The target is large ribosomal subunit protein bL21 from Agathobacter rectalis.

Target sequence: MYAIIATGGKQYKVSEGDIITIEKLGVEAGEKVTFDQVLVVGGDDLKVGDPTVAGATVEASVVKEGRAKKVIVYKYKRKTGYHKKNGHRQAFTQVKIEKING

Starting nanobody, numbered sequentially along the chain: QVQLQESGGGLVQTGGSLRLSCKASGRTSDIPIMAWSRQAPGKQREFVASILLRLGVSYYSGSVKGRFTVSRDNAKETVYLQMNDLKPEDSAVYYCAAAYIQNPKAPDGEYAYWGRGTQVTVSS

Structure prediction before any mutation:
Amino acid sequence: MYAIIATGGKQYKVSEGDIITIEKLGVEAGEKVTFDQVLVVGGDDLKVGDPTVAGATVEASVVKEGRAKKVIVYKYKRKTGYHKKNGHRQAFTQVKIEKING
Amino acid sequence: QVQLQESGGGLVQTGGSLRLSCKASGRTSDIPIMAWSRQAPGKQREFVASILLRLGVSYYSGSVKGRFTVSRDNAKETVYLQMNDLKPEDSAVYYCAAAYIQNPKAPDGEYAYWGRGTQVTVSS
């Protein structure tokens, strides 16, 4: 069984036990969170939301939070040297999918 | 300025269900988080649940997880608390709160707006 969830303007196809990286939530490792924007629940039967599947949720636990490695902004590759400017580090939360409630 | 109005409280038997509503009005468009807290007589106010409105992510206290569900209806600017399998220890005044800080575990002091509360009483 799998679900497609939406959070932070992105969609994720998940199954129980998967580990995904999403936008920072501001919670500590070990904390449990619930996603309420479930677009699809798939498996033996397909449920497609309008826009979400009514009553469906996905429970997850926080594995860690952090910042991604420095991102080199390649679109600023001009002969000005601005590529030496410190890149933006995107904050993230890594979660483990614990339960899909379809 | 944001005003919050709770409703839906009342008397219910142990094992019963109740649905609370919190209607927000005023400058509501940029509120990132809303939460429910409760206070029983003689006890400190305690966190119940929160929801990050843009992200669709909710967080629950251990005492209510699996029994309570927070949800929203953006068209009505309303957040709900569905309370199932109610127990006498759930009796309290329930408060809705809102903040401009996105932290699902934000302490009560970080919530700028509070409702007047609605009484929930669970009889044995």
């Amino acid at each position: 069984m799998y679900a497609i969830i939406a959070t932070g303007g992105k969609q994720y196809k998940v199954s129980e036990g998967d580990i995904i990286t999403i936008e920072k939530l501001g919670v500590e490792a070990g904390e449990k969170v619930t996603f309420d924007q479930v677009l699809v629940v798939g498996g033996d039967d397909l449920k497609v939301g309008d826009p979400t599947v009514a009553g469906a949720t996905v429970e997850a636990s926080v594995v860690k939070e952090g910042r991604a490695k420095k991102v080199i902004v390649y679109k600023y590759k001009r002969k000005t040297g601005y590529h030496k400017k410190n890149g933006h580090r995107q904050a993230f939360t890594q979660v483990k999918i614990e339960k899909i409630n379809g | 300025q944001v005003q919050l109005q709770e409703s839906g409280g009342g008397l219910v038997q142990t094992g019963g269900s109740l649905r609370l509503s919190c209607k927000a009005s005023g400058r509501t468009s940029d509120i990132p988080i809303m939460a429910w807290s409760r206070q029983a007589p003689g006890k400190q106010r305690e966190f119940v649940a929160s929801i990050l409105l843009r992200l669709g992510v909710s967080y629950y206290s251990g005492s209510v997880k699996g029994r309570f569900t927070v949800s929203r209806d953006n068209a009505k600017e309303t957040v709900y608390l569905q309370m199932n399998d109610l127990k006498p220890e759930d009796s309290a005044v329930y408060y809705c709160a809102a903040a401009y800080i996105q932290n699902p575990k934000a302490p009560d002091g970080e919530y700028a707006y509070w409702g007047r509360g609605t009484q929930v009483t669970v009889s044995s």

All structures and binding effects here are computed predictions that have not been tested by experiment.

## Design 1: Y100T

Q: What do you predict Y100T, in the binder's CDR3, does to target engagement?

A: Engagement is predicted to stay about the same. Neither tyrosine nor threonine holds a steady contact with the target. Small shifts appear elsewhere, such as binder P104 settling against target G26 and binder K105 leaving target V27, with no net benefit. The starting sequence remains the working design.

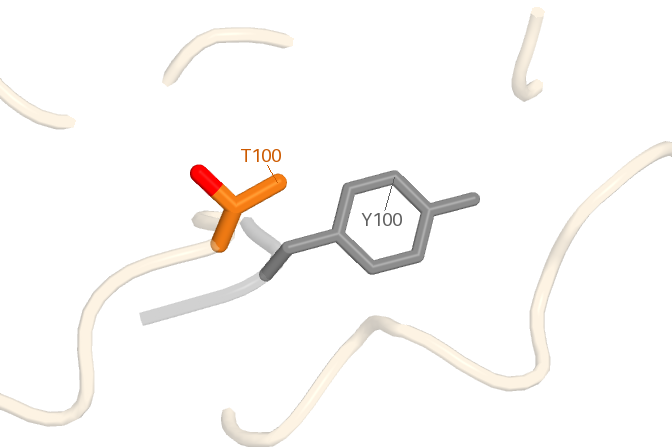
Y100T, with the old side chain gray and the new one orange; target residues, blue in these close-ups, are too distant to appear here. Here and below, any dashes link polar atoms that lie close in one sampled model; the discussion ignores those that don't recur across predictions.

## Design 2: N103G

Q: Which direction does affinity move with N103G, also in CDR3?

A: Downward, by prediction. Binder N103 only grazes target G26, yet the glycine variant cannot be placed reliably on the target. Glycine's flexibility may loosen the loop, though that is an inference. We keep N103.

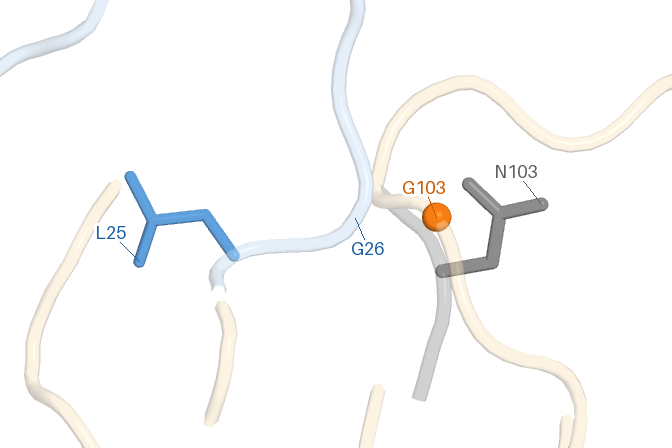
N103G beside target L25 and G26.

## Design 3: P32E

Q: What would you expect if P32E were applied to the binder's CDR1?

A: Expect stronger binding. Neither proline nor glutamate makes a lasting target contact, but elsewhere binder L55 now rests against target E23, and binder K105 gains a salt bridge with target E28. The effect seems indirect: removing a rigid proline may let the neighboring loops settle differently. P32E enters the working design.

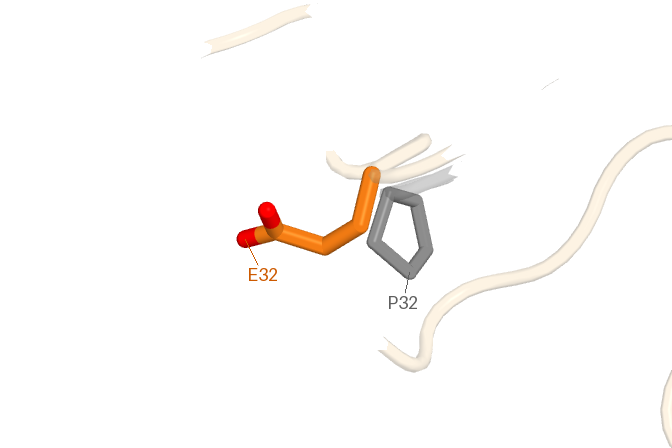
P32E, with no target residue near enough to draw.

## Design 4: P104L

Q: Is the CDR3 variant P104L a weaker or stronger partner for the target?

A: Far stronger, as modeled. Proline lies against target loop residues L25, G26 and V27. Leucine keeps the V27 contact and forms a hydrogen bond from its backbone to that of L25. Unlike proline, it has a backbone NH to donate, which plausibly suits this loop.

Other binder residues join in: K105 pairs its backbone with target G26, Q102 hydrogen-bonds to target E23, and L52 meets target L25. The working design now carries P32E/P104L.

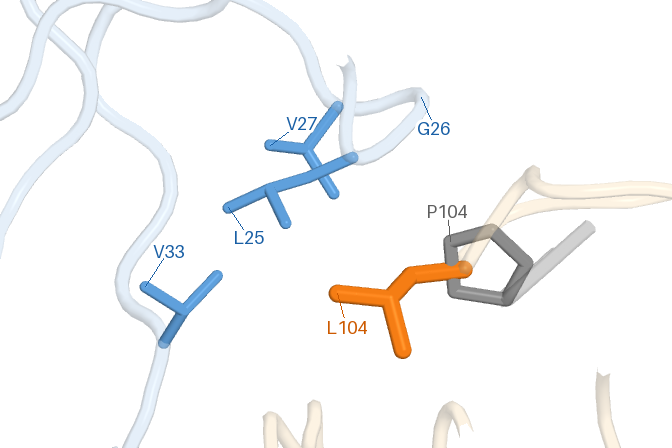
P104L with target L25, G26, V27 and V33.

## Design 5: L104S

Q: Can you predict the consequence of L104S for target engagement?

A: Much weaker engagement is predicted. Leucine's backbone bond to target L25 and its contact with V27 give way to a complex with no dependable arrangement. Serine also has a backbone NH, so that group alone appears insufficient; a small polar side chain probably cannot cover this nonpolar patch. L104 stays.

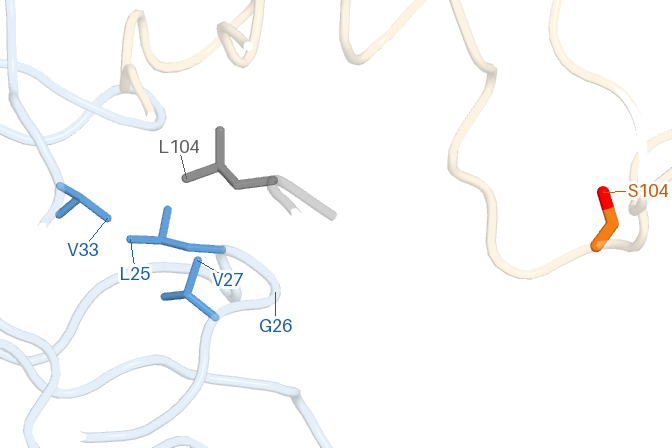
L104S laid onto the working design's pose, near target L25, G26, V27 and V33.

## Design 6: L104K

Q: Where does affinity go with L104K?

A: Sharply downward, in the prediction. The variant finds no convincing binding position, so there are no new contacts to compare. Lysine has the length that serine lacks, but it would put a charge where leucine meets target V27, which suggests that this site needs hydrophobic character as well as reach. We retain leucine.

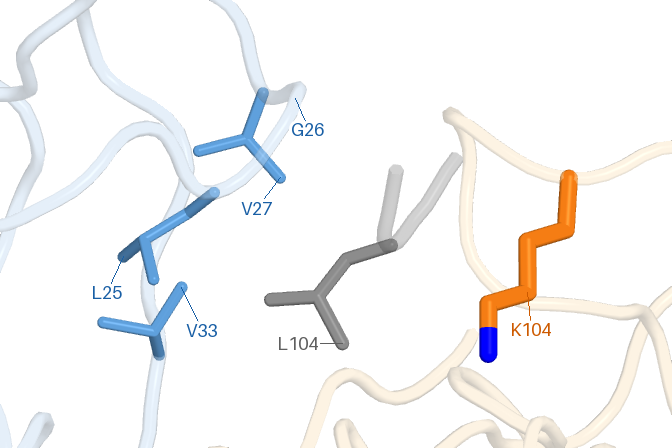
L104K laid onto the working design's pose, near target L25, G26, V27 and V33.

## Design 7: I51S

Q: What should we expect from I51S in the binder's CDR2?

A: Expect roughly unchanged binding. Isoleucine merely brushes target D36, and serine has no persistent contact, so there seems to be little at the interface to lose. The working design keeps I51.

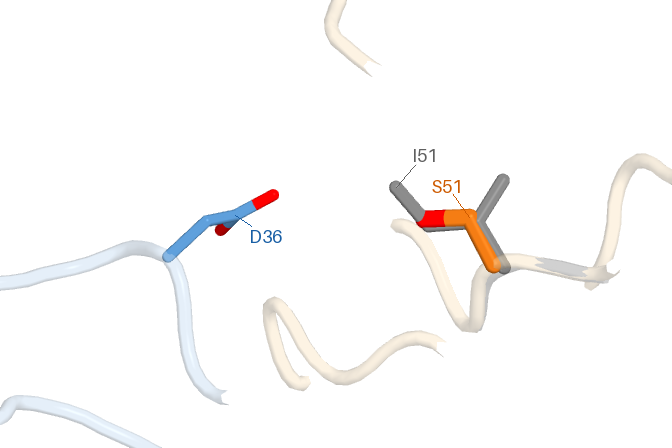
I51S beside target D36.

## Design 8: L55V

Q: Does L55V, in CDR2, make the binder a weaker or stronger partner?

A: A far weaker one, as computed. Both residues make a backbone hydrogen bond to target T7 and lie against target E23, and binder K105 even adds packing against target E31. These contacts do not explain the loss. Valine branches closer to the backbone and might strain the loop, but that is conjecture. L55 stays.

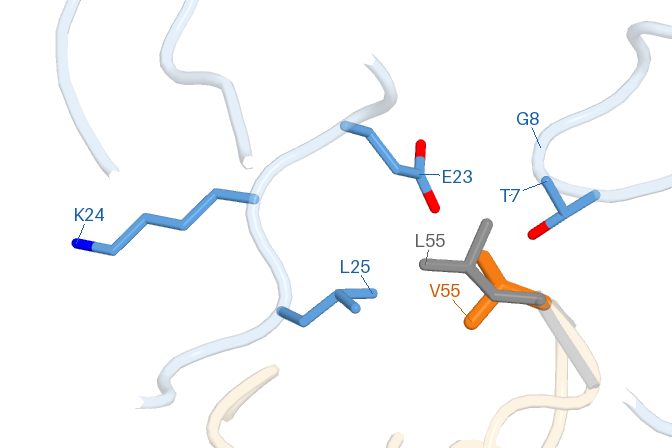
L55V among target T7, G8, E23, K24 and L25.

## Design 9: R54K

Q: What consequence do you predict for engagement from R54K, next door in CDR2?

A: Weaker engagement is predicted. Arginine forms a salt bridge with target E23, whereas lysine loses it and only skims target Q37. Both are positive, so arginine's longer reach and broad guanidinium group are probably what matter. We keep R54.

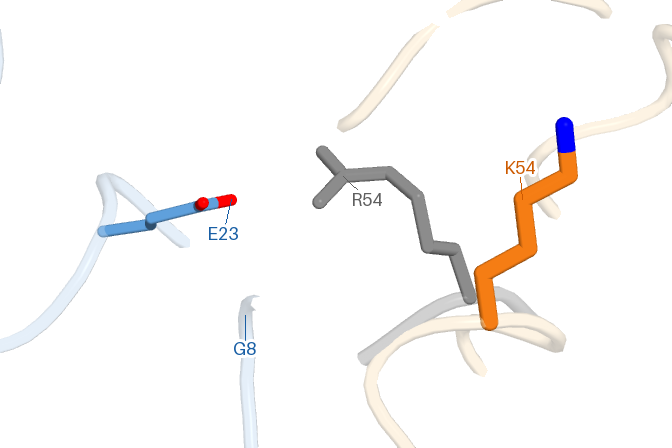
R54K with target G8 and E23.

## Design 10: L104V

Q: Back in CDR3, which way does affinity move with L104V?

A: Modeled affinity falls, though less than with serine or lysine. Valine preserves the backbone bond to target L25 and touches both L25 and V27. Binder N103 moves against target G26, but binder K105 loses its backbone bond to that residue. A shorter hydrophobic side chain apparently holds the site while supporting the loop pairing less well. L104 remains.

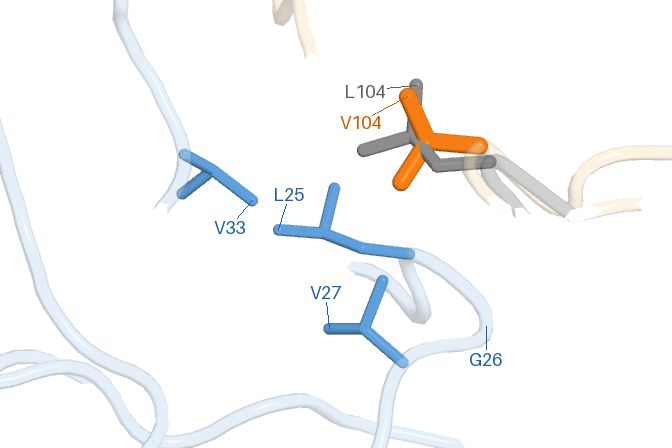
L104V with target L25, G26, V27 and V33.

## Design 11: L55W

Q: What would you expect if the binder's CDR2 carried L55W?

A: Expect much weaker binding. Tryptophan spreads over target A6, T7, G8 and G9, giving up leucine's backbone bond to T7 and its contact with E23. Binder R54 also loses its salt bridge to target E23, while binder L52 and K105 come away from target L25 and V27, respectively. The large ring seems to find room by displacing its neighbors. We keep L55.

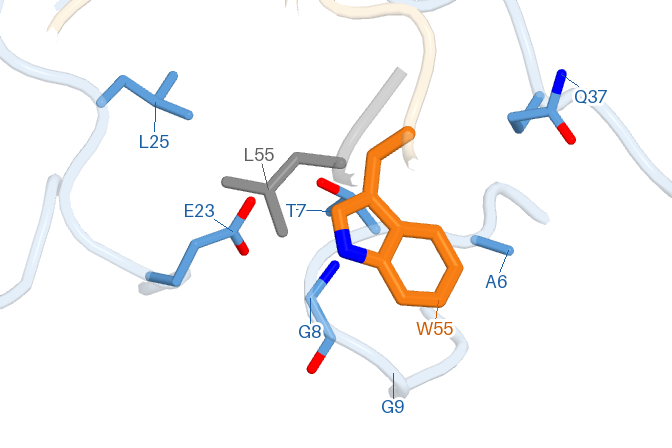
L55W with target residues including A6, T7, G8, G9 and E23.

## Design 12: Y59N

Q: Is the CDR2 variant Y59N a weaker or stronger partner?

A: Much weaker, the prediction says. Tyrosine lies against target V27 and E31 and hydrogen-bonds to E31; with asparagine, no trustworthy complex emerges. Asparagine can form hydrogen bonds too, but it probably lacks the reach and flat surface to serve both residues. Y59 stays.

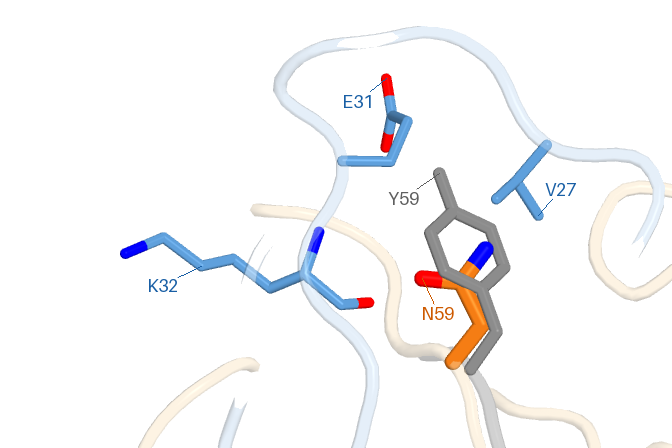
Y59N near target V27, E31 and K32.

## Design 13: V57Y

Q: How do you predict engagement responds to V57Y in CDR2?

A: Computed engagement is far weaker. Valine nestles against hydrophobic target residues L25, V33 and F35. Tyrosine keeps L25 and F35, leaves V33, and reaches target I22 and T7, hydrogen-bonding to the latter.

Meanwhile, binder L55 loses its backbone bond to target T7, binder Q102 its bond to target E23, and binder L52 its contact with target L25. The added bulk likely disturbs more than it contributes. We retain V57.

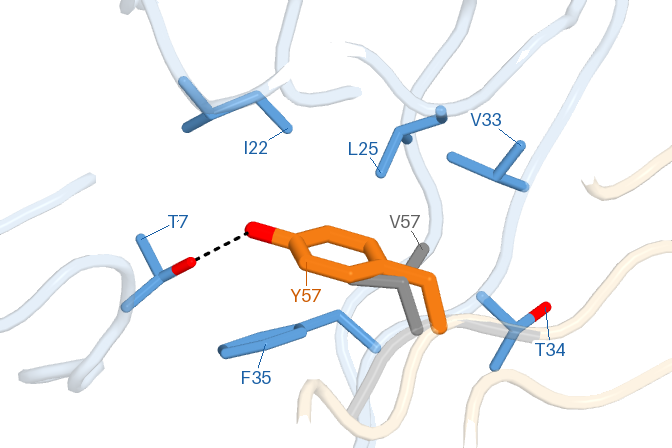
V57Y among target T7, I22, L25, V33, T34 and F35.

## Design 14: V57D

Q: In which direction does V57D take affinity?

A: Steeply downward, as modeled. The variant has no reliable placement on the target. Aspartate is near valine in size, but burying its charge against target L25, V33 and F35 would presumably be costly. The working design keeps valine.

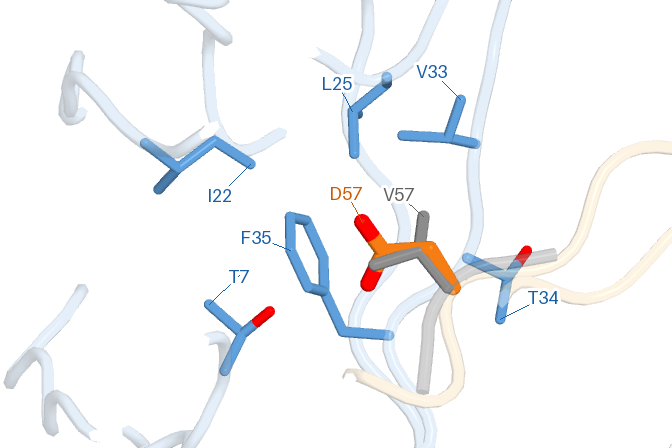
V57D laid onto the working design's pose, among target T7, I22, L25, V33, T34 and F35.

## Design 15: L55I

Q: What would you expect from L55I in CDR2?

A: Expect far weaker binding. Isoleucine retains the backbone bond to target T7 but rests against target G8 instead of E23. That switch is unlikely to be the whole story, since valine keeps the E23 contact and also fares much worse. Both branch at the beta carbon, so this position may depend on leucine's particular shape. L55 stays.

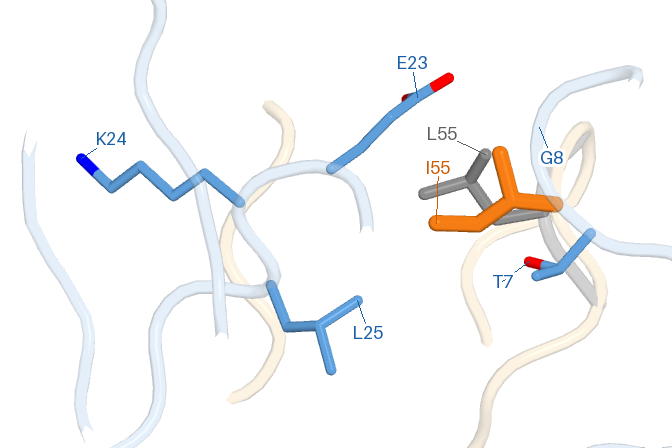
L55I among target T7, G8, E23, K24 and L25.

## Design 16: S58N

Q: Is the binder a weaker or stronger partner with S58N in CDR2?

A: Apparently neither, by prediction. Both residues pair their backbone with that of target T34, which sits in a strand. Asparagine gives up serine's additional bond to the T34 backbone, but leans against T34 and hydrogen-bonds to target D36. The trade seems even, and we keep S58.

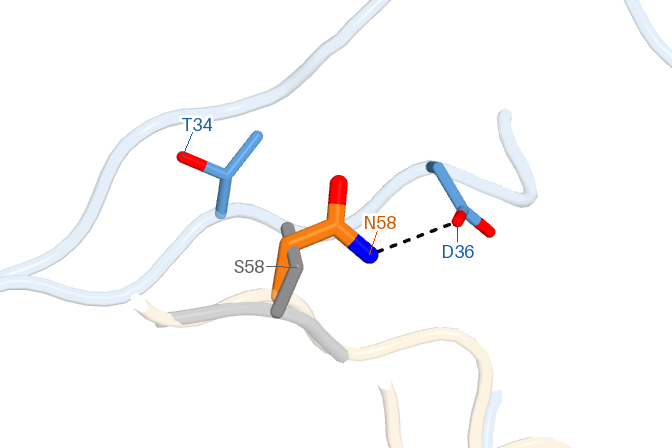
S58N with target T34 and D36.

## What the target wants

The best design overall is P32E/P104L, which is predicted to bind far better than the starting nanobody.

Final sequence: QVQLQESGGGLVQTGGSLRLSCKASGRTSDIEIMAWSRQAPGKQREFVASILLRLGVSYYSGSVKGRFTVSRDNAKETVYLQMNDLKPEDSAVYYCAAAYIQNLKAPDGEYAYWGRGTQVTVSS

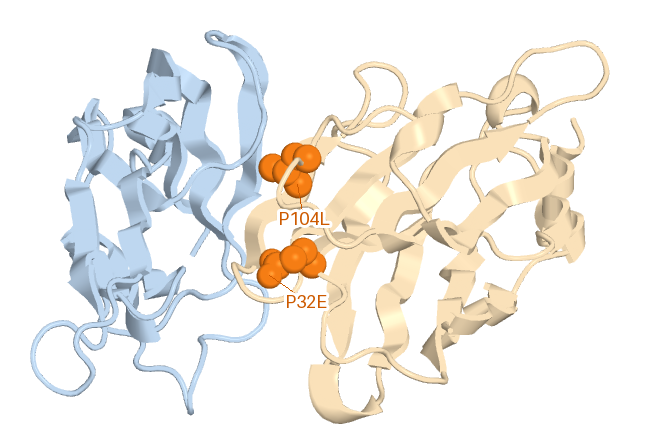
The final complex, with the target pale blue, the binder pale orange, and the substituted side chains E32 and L104 as orange spheres.

The predictions favor a binder that engages the target's backbone in two places. CDR2 residues G56 and S58 pair with target D36 and T34, while CDR3 residues L104 and K105 pair with target L25 and G26. At binder position 104, leucine does best, probably because it combines a free backbone NH with a hydrophobic side chain that fits against target V27.

Around those bonds, the predictions favor a compact nonpolar valine at binder position 57 for target L25, V33 and F35, leucine specifically at 55, and tyrosine at 59 for target V27 and E31. Target E23 is better served by arginine than lysine at binder position 54. Binder K105 also forms salt bridges with target E28 and E31, as does binder R72 with target D36, though no substitution tests them. Glutamate at binder position 32 is favored over proline, apparently indirectly.

On the binder, the predictions argue against beta-branched or very large residues at 55, bulk or negative charge at 57, asparagine at 59, glycine at 103, and proline, serine, lysine or even valine at 104. The substitutions tried at 51, 58 and 100 make little predicted difference.